Design review of a minibinder against a Likavirus DUF7417 protein

The site on this Likavirus DUF7417 domain-containing protein posed a problem of mixed chemistry: its largely helical surface set aliphatic and aromatic side chains beside serines, glycines and charges of both signs. An 88-residue minibinder had to cover that surface, although burying a polar group without a partner is costly. All structures and binding outcomes here were computed, not measured.

Target sequence: MSKMGNLVVELIDYESGNLDDAETLDLFGRLVKSGFAWSLQGSYGRTAQALINEGWISETGEVLAIP

Starting binder: DEELIEELSEEERKFYRIIEENLDNPDDARAFLILVMLDLGRFAAAGNPEAKEKIREIEYVIANSDSLDEILSFIVKSNKVLKELENQ

Here is the predicted structure of the unmutated complex.
Amino acid sequence: MSKMGNLVVELIDYESGNLDDAETLDLFGRLVKSGFAWSLQGSYGRTAQALINEGWISETGEVLAIP
Amino acid sequence: DEELIEELSEEERKFYRIIEENLDNPDDARAFLILVMLDLGRFAAAGNPEAKEKIREIEYVIANSDSLDEILSFIVKSNKVLKELENQ
């Protein structure tokens, strides 16, 4: 499975409500790190930016806090 | 496809290039198309007829196409509809 294929499967889980908070932060951190947060659907970029602004992930995709 | 690329905006062509470079088989591309369909589902549940029609088209493509290029092109077209709905 390609690198984006793995992210897509996890995004499907995210959209389906199947990720907990820690898993969600890890997913969006990886989307930011890869740059895909800004290249895919606009909702993912908006969510990633909100997580960055609130201090949950860094601008480079590192998870900074877990609830 | 080159014909589809010529009909796309600059931003849409960048998106197509990104998914083409990163979705290298039909199964991964179908998974991406499912992701777009799930996002459209919010608008379809609210009664939006364009979202409902696009979802029916997506379901057909998922069930009937093994062409990577066809699936990728449909991802771009479907994502365009999604973006338009999100901006209303």

In the starting model, binder helix 1 lay against target Met4, Phe36 and Leu40, while helix 2 ran along the target from Ser2 to Glu15. Binder Glu86, in helix 4, formed a salt bridge with target Arg46. Each round made replacements in the best binder so far, called the working design.

1. Arg42Lys changed a helix 2 residue that only grazed target Glu15. The replacement was predicted to be advantageous and entered the working design. Lys42 formed a salt bridge with that glutamate. Since both side chains are positive, the gain probably came from better placement of the charge.

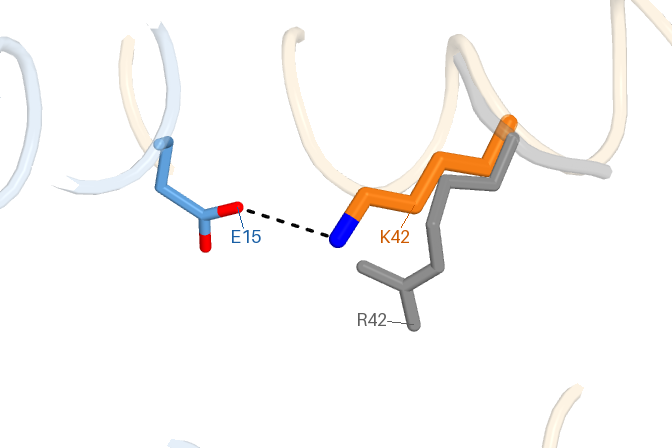
Arg42Lys beside target Glu15, with the old side chain in gray, the new one in orange and the target in blue. Here and below, any dashes link polar atoms that lie close in one sampled model; the text follows the consensus of the predictions, so the two can differ.

2. Asp24Asn + Leu35Thr + Asp39Thr altered a loop and helix 2. Asp24 had touched target Ser2, Leu35 had rested on target Leu11, Ile12 and Tyr44, and Asp39 had sat near the like charge of target Glu15. The variant came out far behind in the prediction and was dropped. It could not be placed reliably on the target. Small, polar threonine may have left the patch under position 35 uncovered, though the replacements were not tested separately.

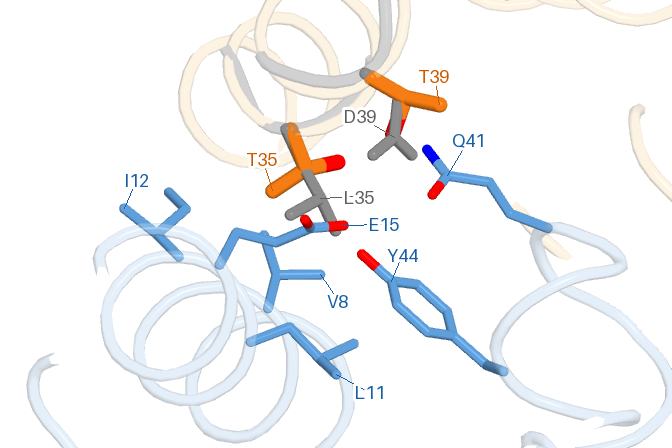
Leu35Thr + Asp39Thr laid onto the earlier pose, with target Leu11, Ile12, Glu15 and Tyr44.

3. Leu23Tyr + Ala31Asp + Leu35Lys changed the loop residue lying on target Met4, a helix 2 alanine brushing target Val8 and Ile12, and the leucine over target Leu11, Ile12 and Tyr44. It underperformed badly in silico and was discarded. No dependable binding arrangement emerged. Putting charges against nonpolar side chains was a plausible cause, but the tyrosine could also have contributed.

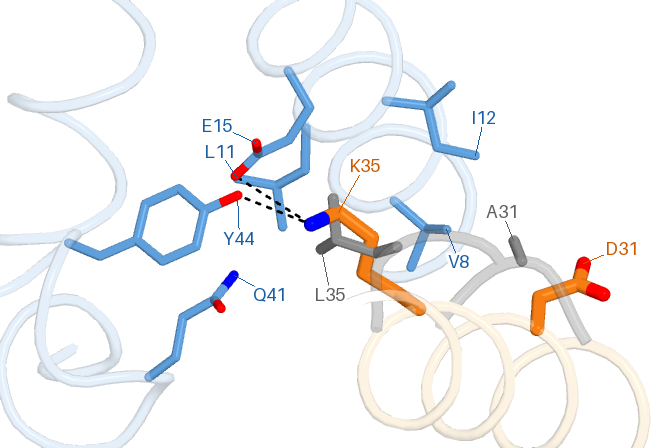
Ala31Asp + Leu35Lys with target Val8, Leu11, Ile12 and Tyr44.

4. Ile18Met + Leu23Phe + Ile34Leu exchanged hydrophobic residues in helix 1, the loop and helix 2, which had touched target Ser39, Met4 and Ile12, respectively. The modelled interface deteriorated, so the working design stood. Met18 lay on target Gly35 and Phe36, and Phe23 stayed on target Met4, but Leu34 had no lasting partner. Binder Leu35 also lost target Tyr44, and binder Asn22 its backbone hydrogen bond to target Ser2. These losses may have outweighed the new packing around target Phe36.

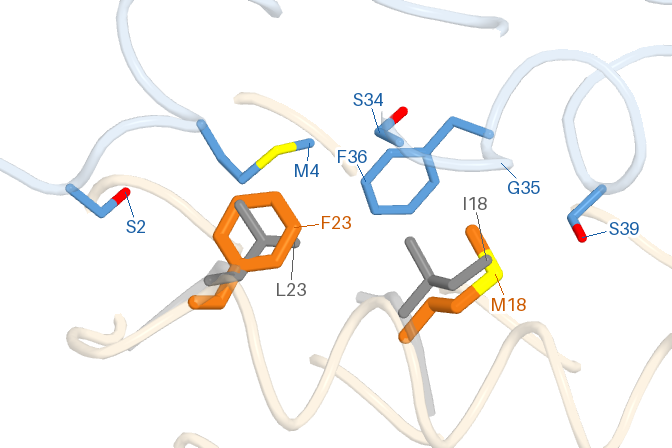
Ile18Met + Leu23Phe, with the old binder laid onto the new pose, near target Met4, Gly35, Phe36 and Ser39.

5. Leu35Arg alone replaced the helix 2 contact with target Leu11, Ile12 and Tyr44. It was predicted to be severely damaging and was not kept. The model gave no trustworthy placement for the binder. This round isolated position 35 and suggested that its largely nonpolar surroundings accommodate a positive charge poorly, even with target Glu15 nearby.

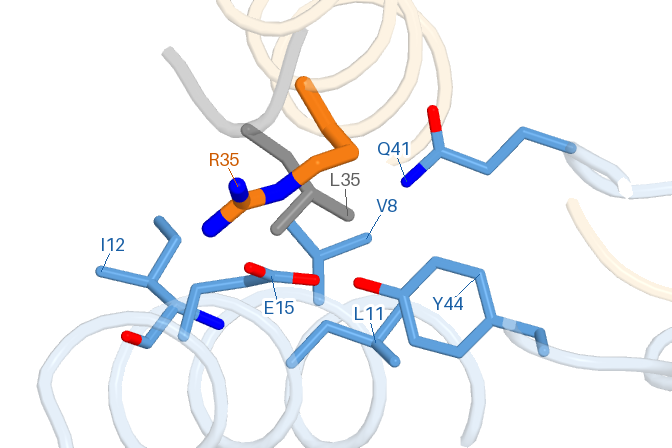
Leu35Arg with target Leu11, Ile12, Glu15 and Tyr44.

6. Ala31Leu enlarged the helix 2 residue at the edge of target Val8 and Ile12. It came out ahead in the prediction and was carried forward. Leu31 made only glancing contact with target Met1, Val8, Val9 and Ile12. Extra nonpolar coverage may have helped, although contacts so light did not fully explain the gain.

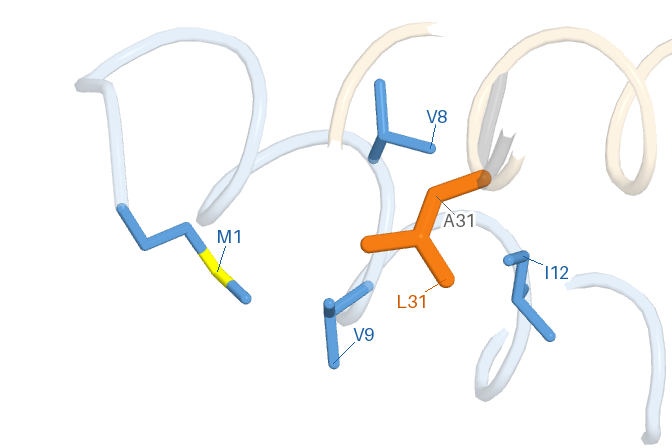
Ala31Leu with target Met1, Val8, Val9 and Ile12.

7. Ile18Leu + Leu35Tyr + Asp39Val involved helices 1 and 2. Ile18 had touched target Ser39, Leu35 had lain among target Val8, Leu11, Ile12, Glu15 and Tyr44, and Asp39 still faced target Glu15. The modelled interface improved greatly, and this became the working design. Leu18 settled on target Gly35 and Phe36. Tyr35 kept target Leu11 and Ile12 while hydrogen bonding to target Gln41 and Tyr44, and Val39 rested against target Glu15. A ring with a polar tip plausibly suited this mixed patch, and valine removed a likely charge repulsion, but the credit could not be divided.

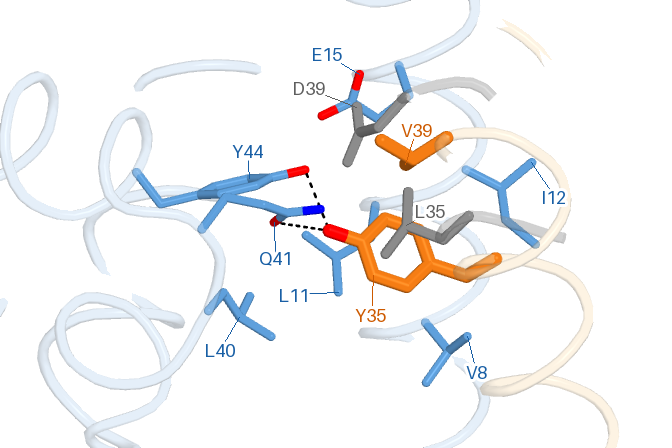
Leu35Tyr + Asp39Val with target Leu11, Ile12, Glu15, Gln41 and Tyr44.

8. Phe15Glu + Asn79Phe replaced a helix 1 ring covering target Phe36, Ser39 and Leu40, and a helix 4 amide hydrogen bonded to the backbone of target Ser39. The pair fell far behind in the prediction and was rejected. Glu15 retained only target Ser39, Phe79 traded the hydrogen bond for contact with target Leu40, and binder Glu86 lost its salt bridge. Both the lost aromatic packing and the broken polar links probably mattered.

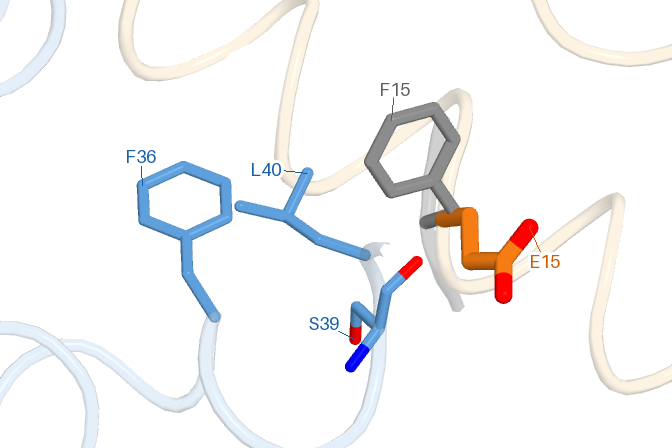
Phe15Glu with target Phe36, Ser39 and Leu40.

9. Leu23Val + Phe43Tyr shortened the loop residue on target Met4 and added a hydroxyl to a helix 2 ring that had no regular target partner. The variant outperformed the working design in silico and succeeded it. Val23 still touched target Met4, binder Asn22 ceased to, and Tyr43 remained unengaged. The contacts offered no clear reason for the improvement.

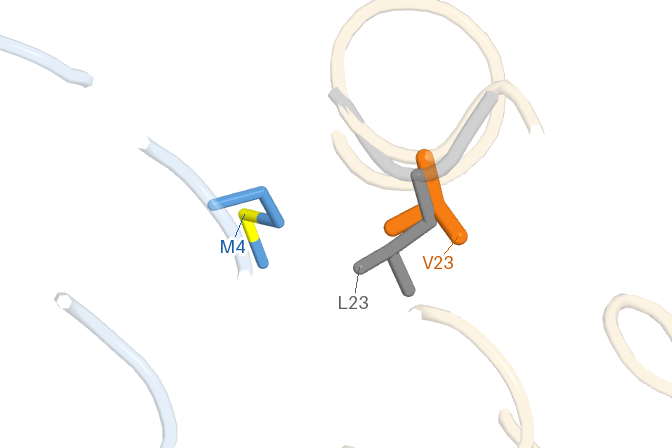
Leu23Val beside target Met4.

10. Leu38His + Lys42Asn changed helix 2 where Leu38 covered target Ile12 and Glu15, and Lys42 held that glutamate by a salt bridge and a hydrogen bond to its backbone. The pair was predicted to be damaging and was set aside. His38 kept only target Ile12, while Asn42 scarcely reached the glutamate. Shorter, neutral asparagine could not form the salt bridge, which likely explained part of the decline.

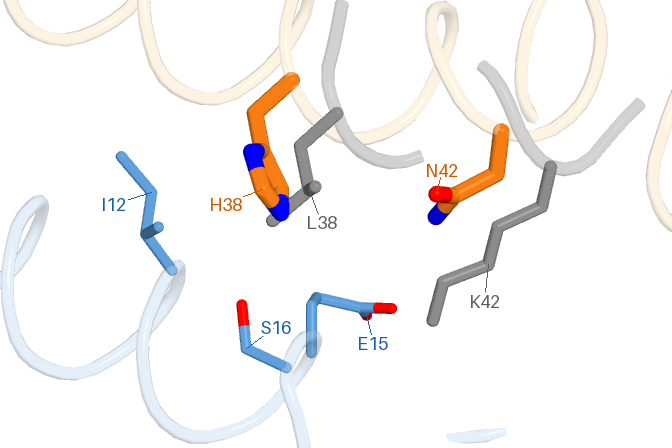
Leu38His + Lys42Asn with target Ile12, Glu15 and Ser16.

11. Asp1Ser altered the binder's first residue, which had no persistent contact with the target. It was predicted to be tolerated, with essentially no change, and was not adopted. Ser1 likewise found no partner, consistent with a terminus outside the interface.

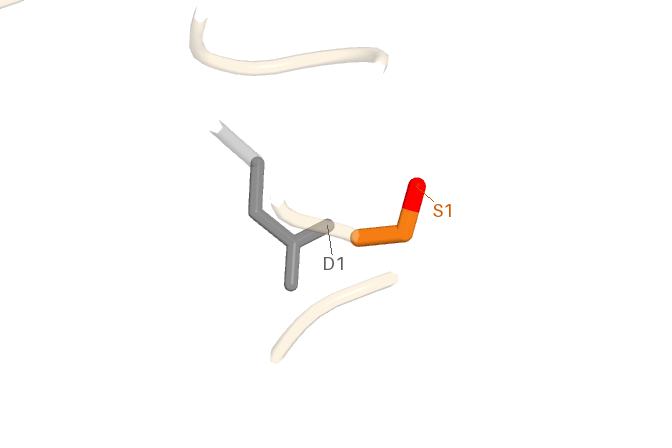
Asp1Ser, with no target residue close enough to draw.

12. Asn22Thr + Asp28Ser replaced a helix 1 residue touching target Phe36 and a helix 2 residue hydrogen bonded to target Ser2. The modelled interface deteriorated sharply, and neither was retained. Thr22 touched target Met4 and Phe36, but Ser28 disengaged, and binder Phe32 lost target Met4. Serine may have been too short to preserve the hydrogen bond, though an effect of threonine could not be excluded.

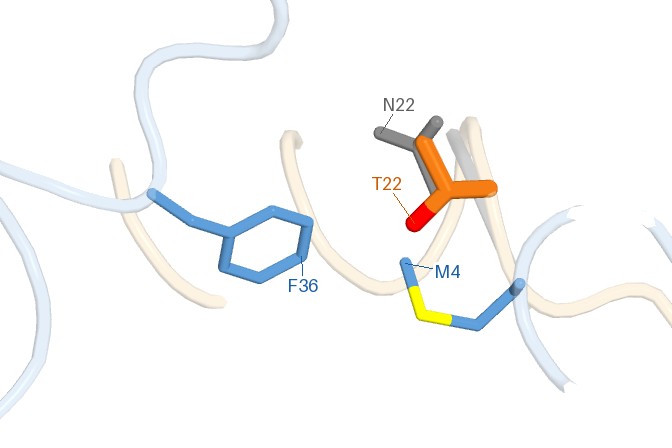
Asn22Thr with target Met4 and Phe36.

13. Leu18Ile + Glu86Ile changed the helix 1 contact with target Gly35 and Phe36, along with a helix 4 glutamate. Besides its salt bridge to target Arg46, Glu86 had touched target Gln41 and hydrogen bonded to the target's Gly42 and Ser43 backbone and Ser43 side chain. The variant underperformed by a wide margin in silico and was dropped. Ile18 kept the same partners, whereas Ile86 kept only target Gln41. Loss of the carboxylate's polar network was therefore the likelier cause, although it was not isolated.

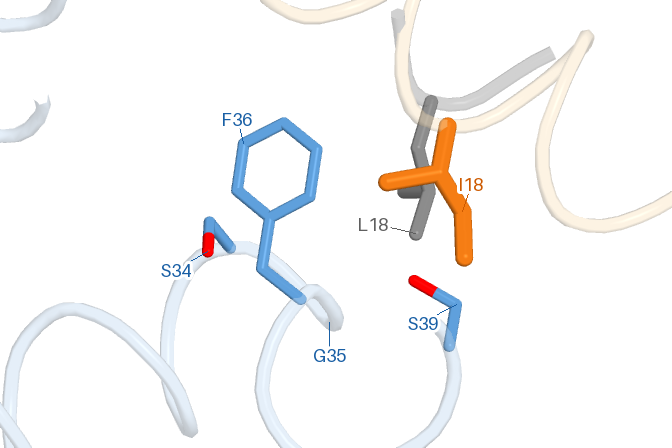
Leu18Ile with target Ser34, Gly35, Phe36 and Ser39.

14. Glu11Ala + Ile19Leu modified helix 1, where Glu11 had no stable target contact and Ile19 lay against target Phe36. The pair came out ahead in the prediction and joined the working design. Ala11 stayed off the target, and Leu19 kept the same partner. The contacts did not account for the gain; one possibility is that alanine and leucine both favor a helix more than the residues they replaced.

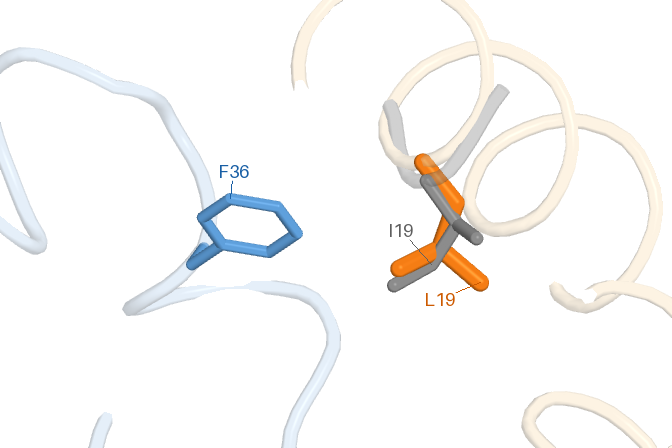
Ile19Leu beside target Phe36.

15. Phe15Trp + Val23Met + Tyr35Val enlarged the helix 1 ring on target Phe36, Ser39 and Leu40, lengthened the loop residue on target Met4, and shrank the helix 2 residue hydrogen bonded to target Gln41 and Tyr44. The combination was predicted to be highly damaging and was discarded. Trp15 and Met23 preserved their predecessors' contacts, but Val35 held only target Leu11 and Ile12. Losing tyrosine's reach and hydroxyl was the most visible explanation, though added bulk elsewhere may have contributed.

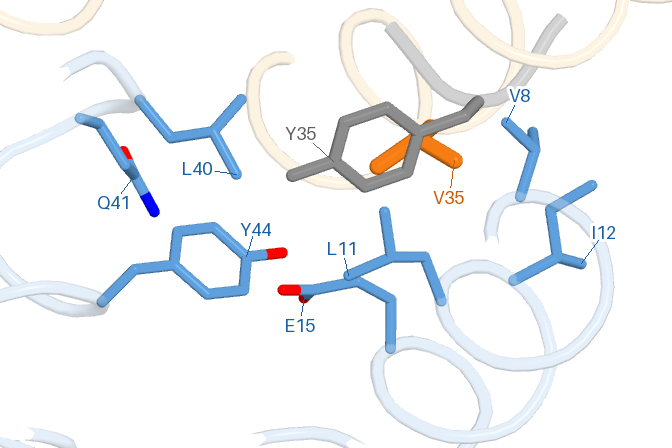
Tyr35Val with target Leu11, Ile12, Glu15, Gln41 and Tyr44.

16. Leu19Phe put a ring in place of the helix 1 leucine touching target Phe36. It came out behind in the prediction, and leucine stayed. Phe19 reached target Met4 as well as Phe36, but binder Phe32 lost both, and binder Asn22 lost target Phe36. The larger side chain apparently gained contact by crowding out its neighbors.

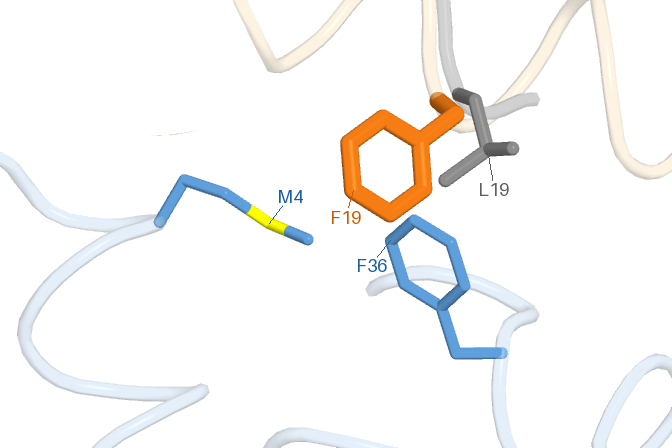
Leu19Phe with target Met4 and Phe36.

The best design overall was the one from round 14, carrying Glu11Ala + Ile18Leu + Ile19Leu + Leu23Val + Ala31Leu + Leu35Tyr + Asp39Val + Arg42Lys + Phe43Tyr. It far outperformed the starting binder in silico, and its interface was modelled with confidence.

Final binder: DEELIEELSEAERKFYRLLEENVDNPDDARLFLIYVMLVLGKYAAAGNPEAKEKIREIEYVIANSDSLDEILSFIVKSNKVLKELENQ

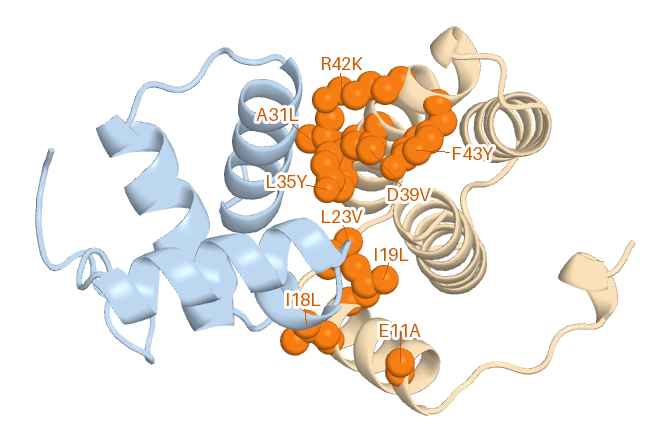
The final complex, with the target in pale blue, the binder in pale orange and side chains that differ from the start as orange spheres.

Against this target, the predictions favored a hydrophobic center bordered by specific polar contacts. Binder Phe15, Leu18, Leu19 and Phe32 surrounded target Phe36, while Val23 covered target Met4, Leu31 target Gly5 and Val8, and Leu38 target Ile12. Binder position 35 appeared to need a sizeable uncharged side chain, and the leading designs had tyrosine, which combined nonpolar packing with hydrogen bonds to target Gln41 and Tyr44.

At the rim, the favored designs met target Glu15 with a neutral residue at binder position 39 and lysine at 42. They kept Asp28 for target Ser2, Asn79 for the backbone of target Ser39, and Glu86 for target Gly42, Ser43 and Arg46.

The clearest things to avoid, each tested alone, were arginine at binder position 35 and phenylalanine at 19. With less certainty, because other replacements accompanied them, the predictions also disfavored lysine or small branched residues at 35, acids at 15 or 31, and giving up the polar contacts of Asp28, Lys42 or Glu86.